The target is acyl carrier protein from Sphingomonadaceae.

Target sequence: MNDIAERVIKIVIEHMGVYPDKVTPEANFLDDLGGDSLDVVELVMALEDEFGITIPDADVDKIGTVQDAIRYVEAAKAG

Starting binder sequence: MLARLRLIFEFYERSVRAELSGERARRAIEEGREVTERALAEARRMRPDISAAEIRDFYLRVIEELRRVRREPAQ

Here is the predicted structure of the unmutated complex.
Amino acid sequence: MNDIAERVIKIVIEHMGVYPDKVTPEANFLDDLGGDSLDVVELVMALEDEFGITIPDADVDKIGTVQDAIRYVEAAKAG
Amino acid sequence: MLARLRLIFEFYERSVRAELSGERARRAIEEGREVTERALAEARRMRPDISAAEIRDFYLRVIEELRRVRREPAQ
Repeated sequence: MNDIAERVIKIVIEHMGVYPDKVTPEANFLDDLGGDSLDVVELVMALEDEFGITIPDADVDKIGTVQDAIRYVEAAKAG
Repeated sequence: MLARLRLIFEFYERSVRAELSGERARRAIEEGREVTERALAEARRMRPDISAAEIRDFYLRVIEELRRVRREPAQ
């Protein structure tokens, strides 16, 4: 079973240091989860490591919410 | 990997502008630029067989140094 969403959420909880119930699909890393812009870059690198993917620098700005991150990883793994 | 270092600096700059203002922000950005230029020079000299893990550790060290610069006495 491929459980990408659960793995992404776990990484978000660990890297952002937030309660699990705050990590909803609509949660914005900066606005809702208390992150700064460098936290987003660190999160992106953690996702690359976990899933064995490369997130192009141009796409990093597209990852603003938890759902964005999940969707990106799902698309990258499906291809 | 030079583009990723520039991305790191861009996001650093965003974080500085969110937390600092005026001359403090300008000094933090200039000091961060110097950190980034040194990192770029180091990256250009890295061996072609350097591992992905080593590169990731290098980026994390740069981020840590930038966080220290933002927090340091320029505040």

Every structure and binding outcome here is predicted, not measured.

## Candidate 1: Leu7Phe, Phe11Met

The Leu7Phe and Phe11Met variant of the binder is predicted to gain affinity. Both positions lie in helix 1. Phe7 keeps leucine's contacts with target Asp57 and Val60, while Met11 keeps target Ser37 and Val41 but gives up Val60. A ring at 7 and a flexible chain at 11 may fit this partly nonpolar surface better, though neither edit can be credited alone. This candidate becomes the baseline.

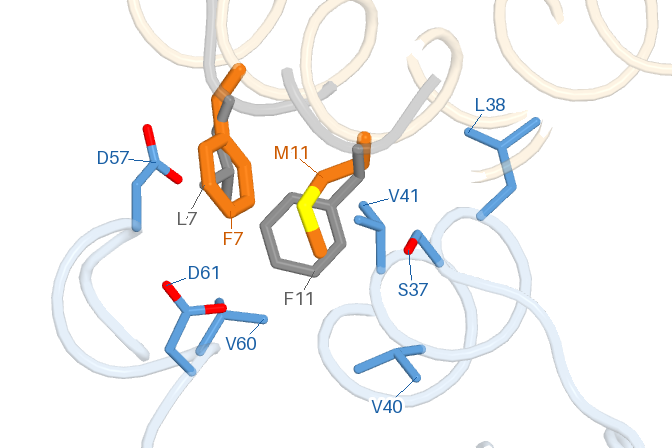
Leu7Phe and Phe11Met (old side chains gray, new orange) beside target Ser37, Val41, Asp57 and Val60 (blue). Only one of the repeated predictions is pictured each time, with dashes for its possible hydrogen bonds; some don't hold up in repeat predictions, and the text doesn't count them.

## Candidate 2: Ser15Trp, Arg70Leu

The Ser15Trp and Arg70Leu variant is likely to bind far less avidly than the baseline. In helix 1, Trp15 keeps serine's contact with target Asp36 and adds Ser37. In helix 3, Leu70 forfeits arginine's salt bridge to that same aspartate. Lost charge pairing, tryptophan's bulk or both may be responsible.

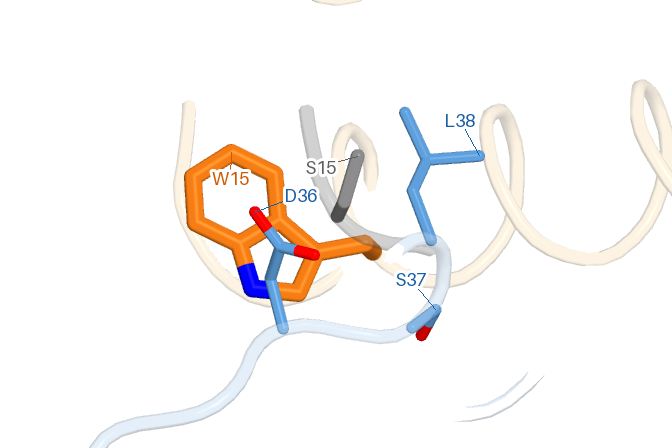
Ser15Trp beside target Asp36, Ser37 and Leu38.

## Candidate 3: Met11Ile

Prediction places Met11Ile below the baseline. Isoleucine retains target Ser37 and Val41 and adds Leu38, but binder Ser15 loses target Asp36. Branching close to the backbone may shift how helix 1 sits.

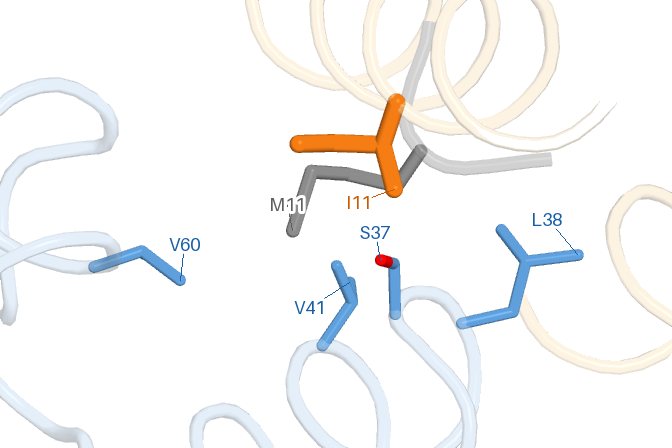
Met11Ile beside target Ser37, Leu38 and Val41.

## Candidate 4: Phe7Val, Tyr59Gln

Carrying Phe7Val and Tyr59Gln, the design is probably a weaker binder than the baseline. Val7 still meets target Asp57 and Val60, and binder Met11 gains target Asp61. In helix 3, Gln59 only grazes target Met45, where tyrosine rested. Both edits remove nonpolar surface, so either could account for the loss.

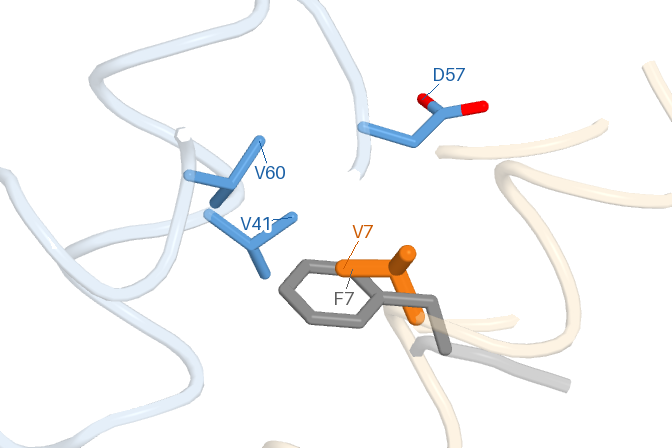
Phe7Val beside target Val41, Asp57 and Val60.

## Candidate 5: Arg14Lys, Tyr59Leu

The Arg14Lys and Tyr59Leu variant probably binds about as well as the baseline. In helix 1, Lys14 trades a salt bridge to target Asp61 for contact with Ser37. Leu59 still covers target Met45, suggesting that a ring is optional there. Binder Arg4 gains packing against target Asp57, while binder Arg67 loses target Leu38. Neither edit is kept.

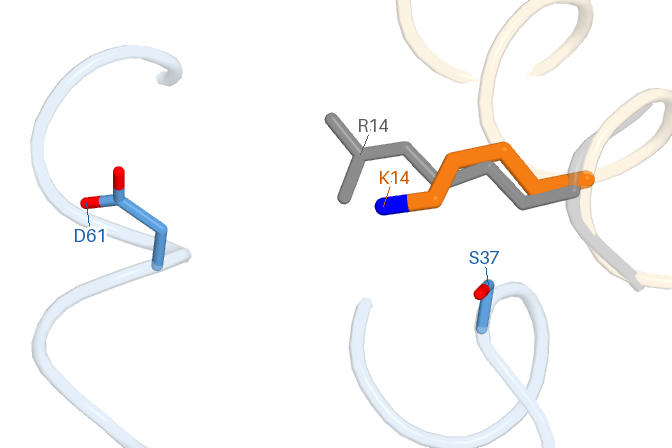
Arg14Lys beside target Ser37 and Asp61.

## Candidate 6: Arg56Ile, Arg67Asn

With Arg56Ile and Arg67Asn in helix 3, predicted affinity falls far below the baseline. Before the edits, Arg56 lies against target Asp49, while Arg67 touches target Leu38 and forms salt bridges with Asp39 and Glu42. The variant cannot be placed reliably, so its contacts are unknown. Removing two positive charges facing an acidic surface is one possible cause.

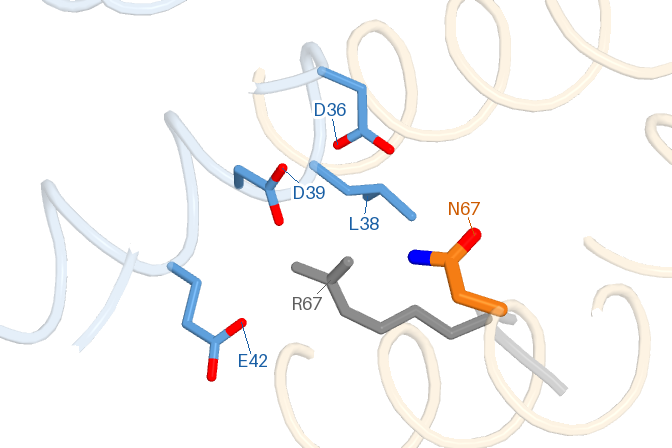
Arg67Asn, laid onto the baseline's pose, beside target Asp36, Leu38, Asp39 and Glu42.

## Candidate 7: Met11Gln

The Met11Gln variant is predicted to keep its affinity. Glutamine preserves the contacts with target Ser37 and Val41. It and binder Ser15 each gain a backbone hydrogen bond with Ser37, while binder Arg67 loses target Leu38. Glutamine's unbranched, methionine-like shape may matter more here than its polarity. The baseline retains Met11.

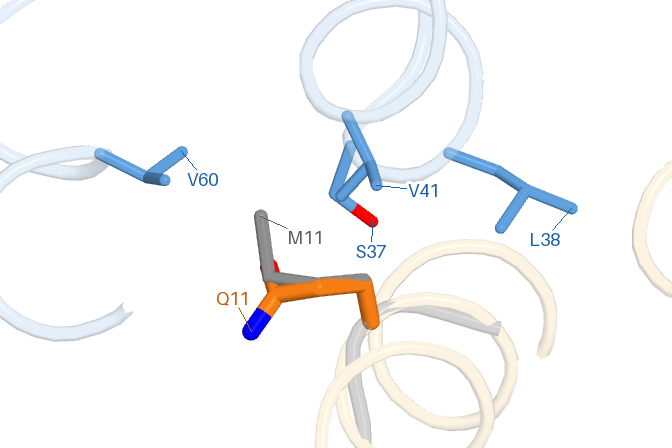
Met11Gln beside target Ser37, Leu38 and Val41.

## Candidate 8: Arg4Asn

The Arg4Asn variant is likely to bind about as well as the baseline. In helix 1, Arg4 forms salt bridges with target Glu48 and Asp57 and a hydrogen bond to the backbone of Ile55. Asparagine merely brushes Asp57. The contacts do not explain why so much can be spared. Arg4 stays.

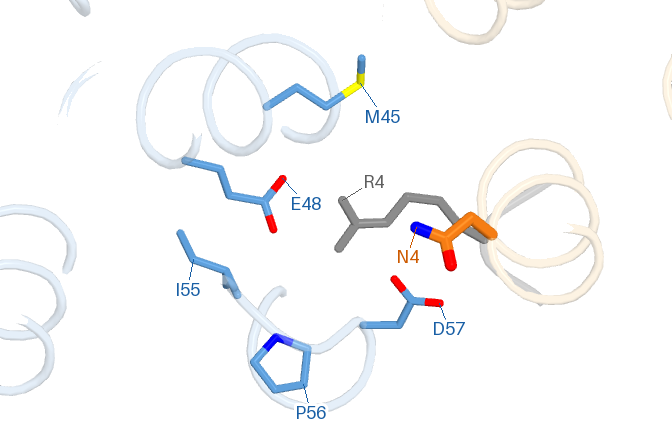
Arg4Asn beside target Glu48, Ile55 and Asp57.

## Candidate 9: Phe7Leu, Leu60Lys

Modelling puts Phe7Leu with Leu60Lys below the baseline. Leu7 meets target Asp57 and Val60, as phenylalanine does. In helix 3, Leu60 sits against target Glu42 and Met45, whereas lysine hardly reaches Met45 and forms no salt bridge. Lost hydrophobic packing is a plausible cause, though the smaller residue at 7 may contribute.

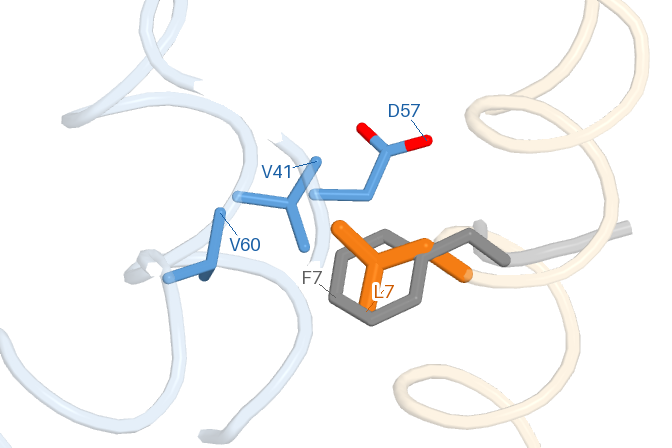
Phe7Leu beside target Val41, Asp57 and Val60.

## Candidate 10: Met11Phe, Leu60Phe

Carrying Met11Phe and Leu60Phe, the design is probably a much weaker binder than the baseline. Phe11 adds target Val60 to Ser37 and Val41, and Phe60 keeps target Glu42 and Met45. Binder Ile63 gains target Met45, while binder Arg67 loses target Leu38. One or both rigid rings may fit poorly despite the added contacts.

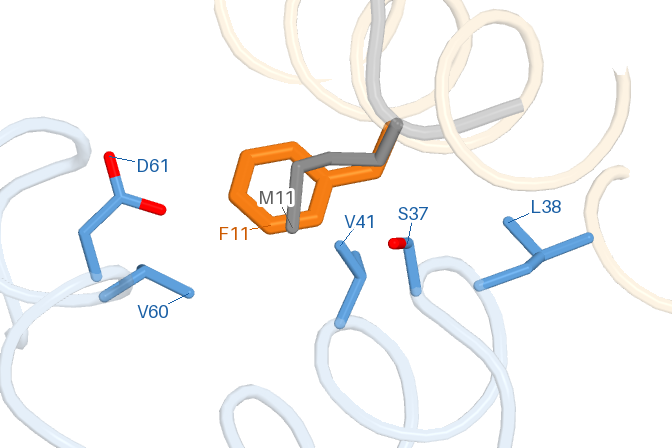
Met11Phe beside target Ser37, Val41 and Val60.

## Candidate 11: Phe7Arg

The Phe7Arg variant probably binds far worse than the baseline. Arginine gains a salt bridge to target Asp61 but abandons Asp57 and Val60, and binder Arg67 loses target Leu38. Even on this acidic target, a charge pair apparently cannot replace the ring's packing.

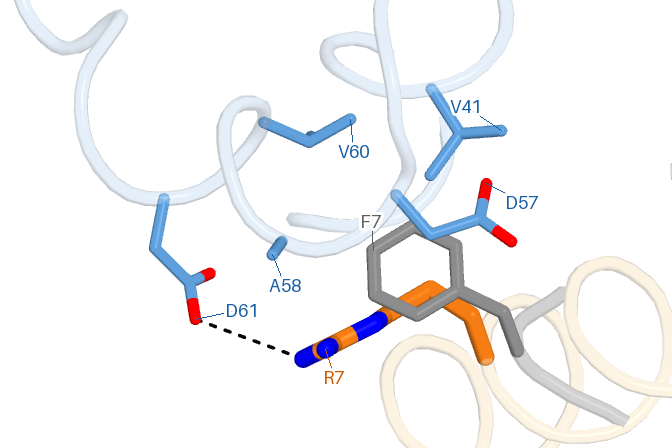
Phe7Arg beside target Asp57, Val60 and Asp61.

## Candidate 12: Met11Tyr

With Met11Tyr, computed affinity drops sharply from the baseline. Tyrosine keeps target Ser37 and Val41, adds Val60 and hydrogen-bonds to Asp61. These contacts alone do not explain the drop, but the series at 11 suggests that the site prefers a slim, flexible chain to a ring.

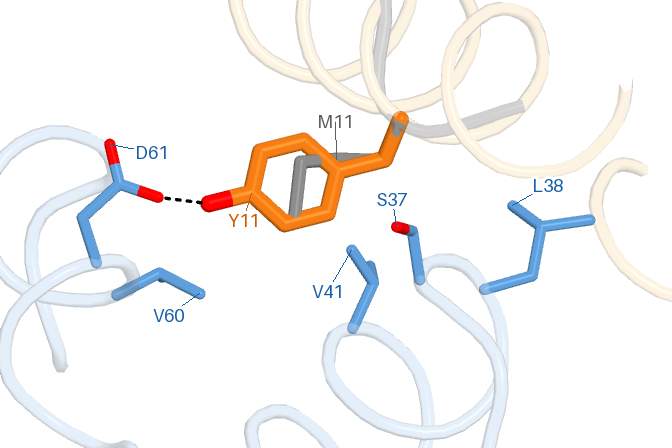
Met11Tyr beside target Ser37, Val41, Val60 and Asp61.

## Candidate 13: Glu72Arg

The Glu72Arg variant is predicted to gain affinity. Neither residue at this helix 3 position touches the target consistently, so contacts offer no explanation. Swapping a negative charge for a positive one may improve long-range attraction to the acidic target. The edit joins the baseline.

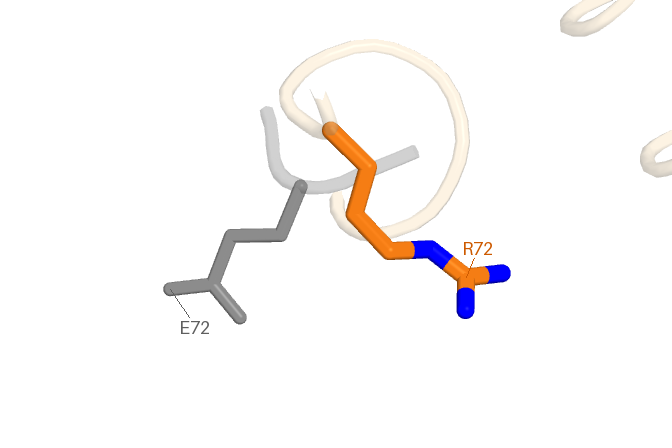
Glu72Arg, with no target residue near enough to draw.

## Candidate 14: Arg56Leu

The Arg56Leu variant is likely to bind far less avidly than the baseline. Arginine rests against target Asp49, whereas the leucine variant yields no dependable placement. A change at 56 is thus enough to unsettle the modelled complex, perhaps because a shorter, branched chain fits badly.

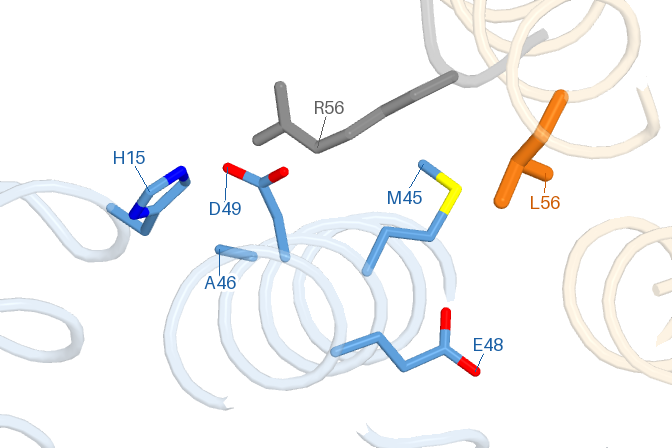
Arg56Leu, laid onto the baseline's pose, beside target His15, Met45, Ala46 and Asp49.

## Candidate 15: Gly22Pro

Prediction ranks Gly22Pro below the baseline. This binder loop position has no lasting target contact before or after, so any effect is presumably indirect. Proline may restrict a turn that glycine makes easily.

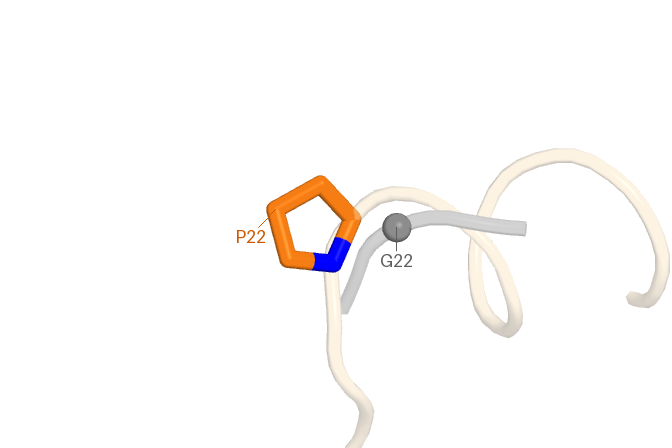
Gly22Pro, with no target residue close enough to show.

## Candidate 16: Pro73Ala

Carrying Pro73Ala, the design is probably a stronger binder than the baseline. Neither residue engages the target steadily. Alanine restores the backbone amide hydrogen that proline lacks and may stabilize the end of helix 3. The edit is carried forward.

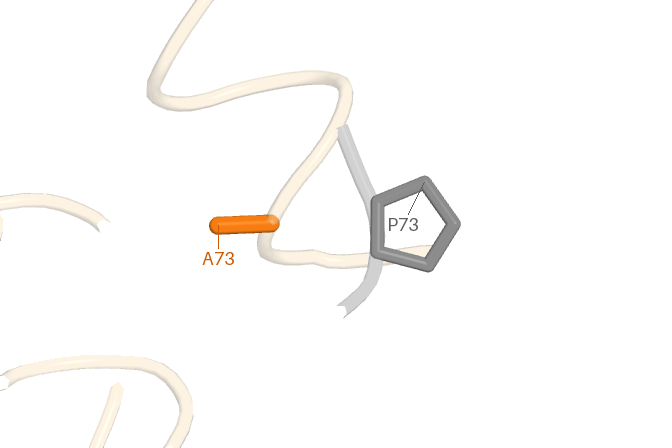
Pro73Ala, with no target residue within drawing range.

## Candidate 17: Arg56Met

The Arg56Met variant probably binds about as well as the baseline. In this baseline, Arg56 only skims target His15, Met45, Ala46 and Asp49, while methionine settles against Met45. Set beside the leucine result, this suggests that a long, unbranched chain matters more than charge. Arg56 stays.

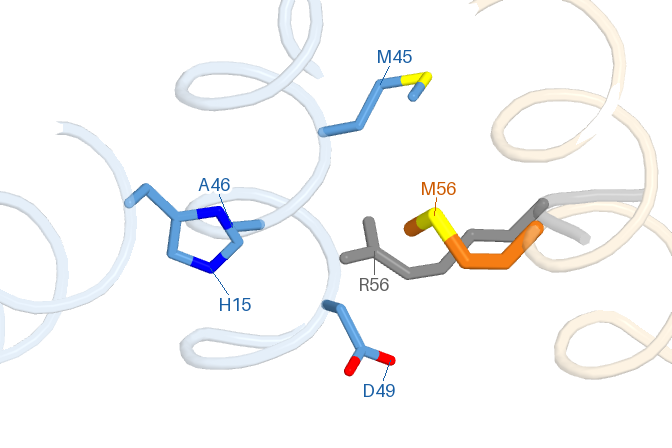
Arg56Met beside target His15, Met45, Ala46 and Asp49.

## Candidate 18: Arg14Thr, Ser15Tyr

With Arg14Thr and Ser15Tyr, predicted affinity is far below the baseline. Thr14 loses the salt bridge to target Asp61 and scarcely reaches Ser37, while Tyr15 keeps target Asp36 and adds Leu38. The salt bridge to Asp36 passes from binder Arg70 to Arg67. Binder Leu60 loses target Glu42, and binder Met11 gains a backbone hydrogen bond with target Ser37. Crowding at 15, lost charge at 14 or both could be responsible.

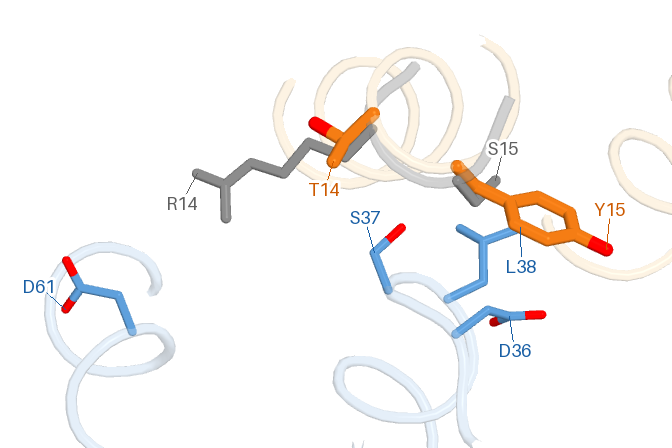
Arg14Thr and Ser15Tyr beside target Asp36, Ser37, Leu38 and Asp61.

## What the target wants

The best design is candidate 16, which carries Leu7Phe, Phe11Met, Glu72Arg and Pro73Ala and is predicted to bind far better than the start.

Final binder sequence: MLARLRFIFEMYERSVRAELSGERARRAIEEGREVTERALAEARRMRPDISAAEIRDFYLRVIEELRRVRRRAAQ

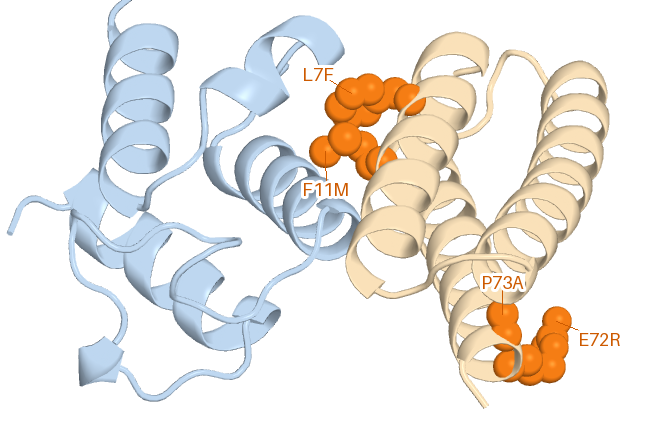
The final complex, with the target pale blue, the binder pale orange and side chains changed from the start as orange spheres.

The predictions favor nonpolar packing bordered by positive charge. On binder helix 1, they favor phenylalanine at 7, against target Val41, Asp57 and Val60, and unbranched methionine or glutamine at 11, against target Ser37 and Val41. Binder Tyr12 and Ile63 cover target Leu38. On helix 3, hydrophobic residues at 59 and 60 cover target Met45, and position 56 accepts the long chain of arginine or methionine.

Around this patch, binder Arg14 pairs with target Asp61, Arg67 with target Asp39 and Glu42, and Arg70 with target Asp36. None is edited alone, so their individual worth is uncertain, and binder Arg4's salt bridges appear dispensable. Away from the interface, the predictions favor arginine at 72, alanine at 73 and glycine at 22.

They disfavor arginine at 7, isoleucine or tyrosine at 11, leucine at 56 and proline at 22 or 73. On the weaker evidence of paired edits, they also favor avoiding phenylalanine at 11, retaining leucine at 60 and keeping position 15 small beside target Asp36.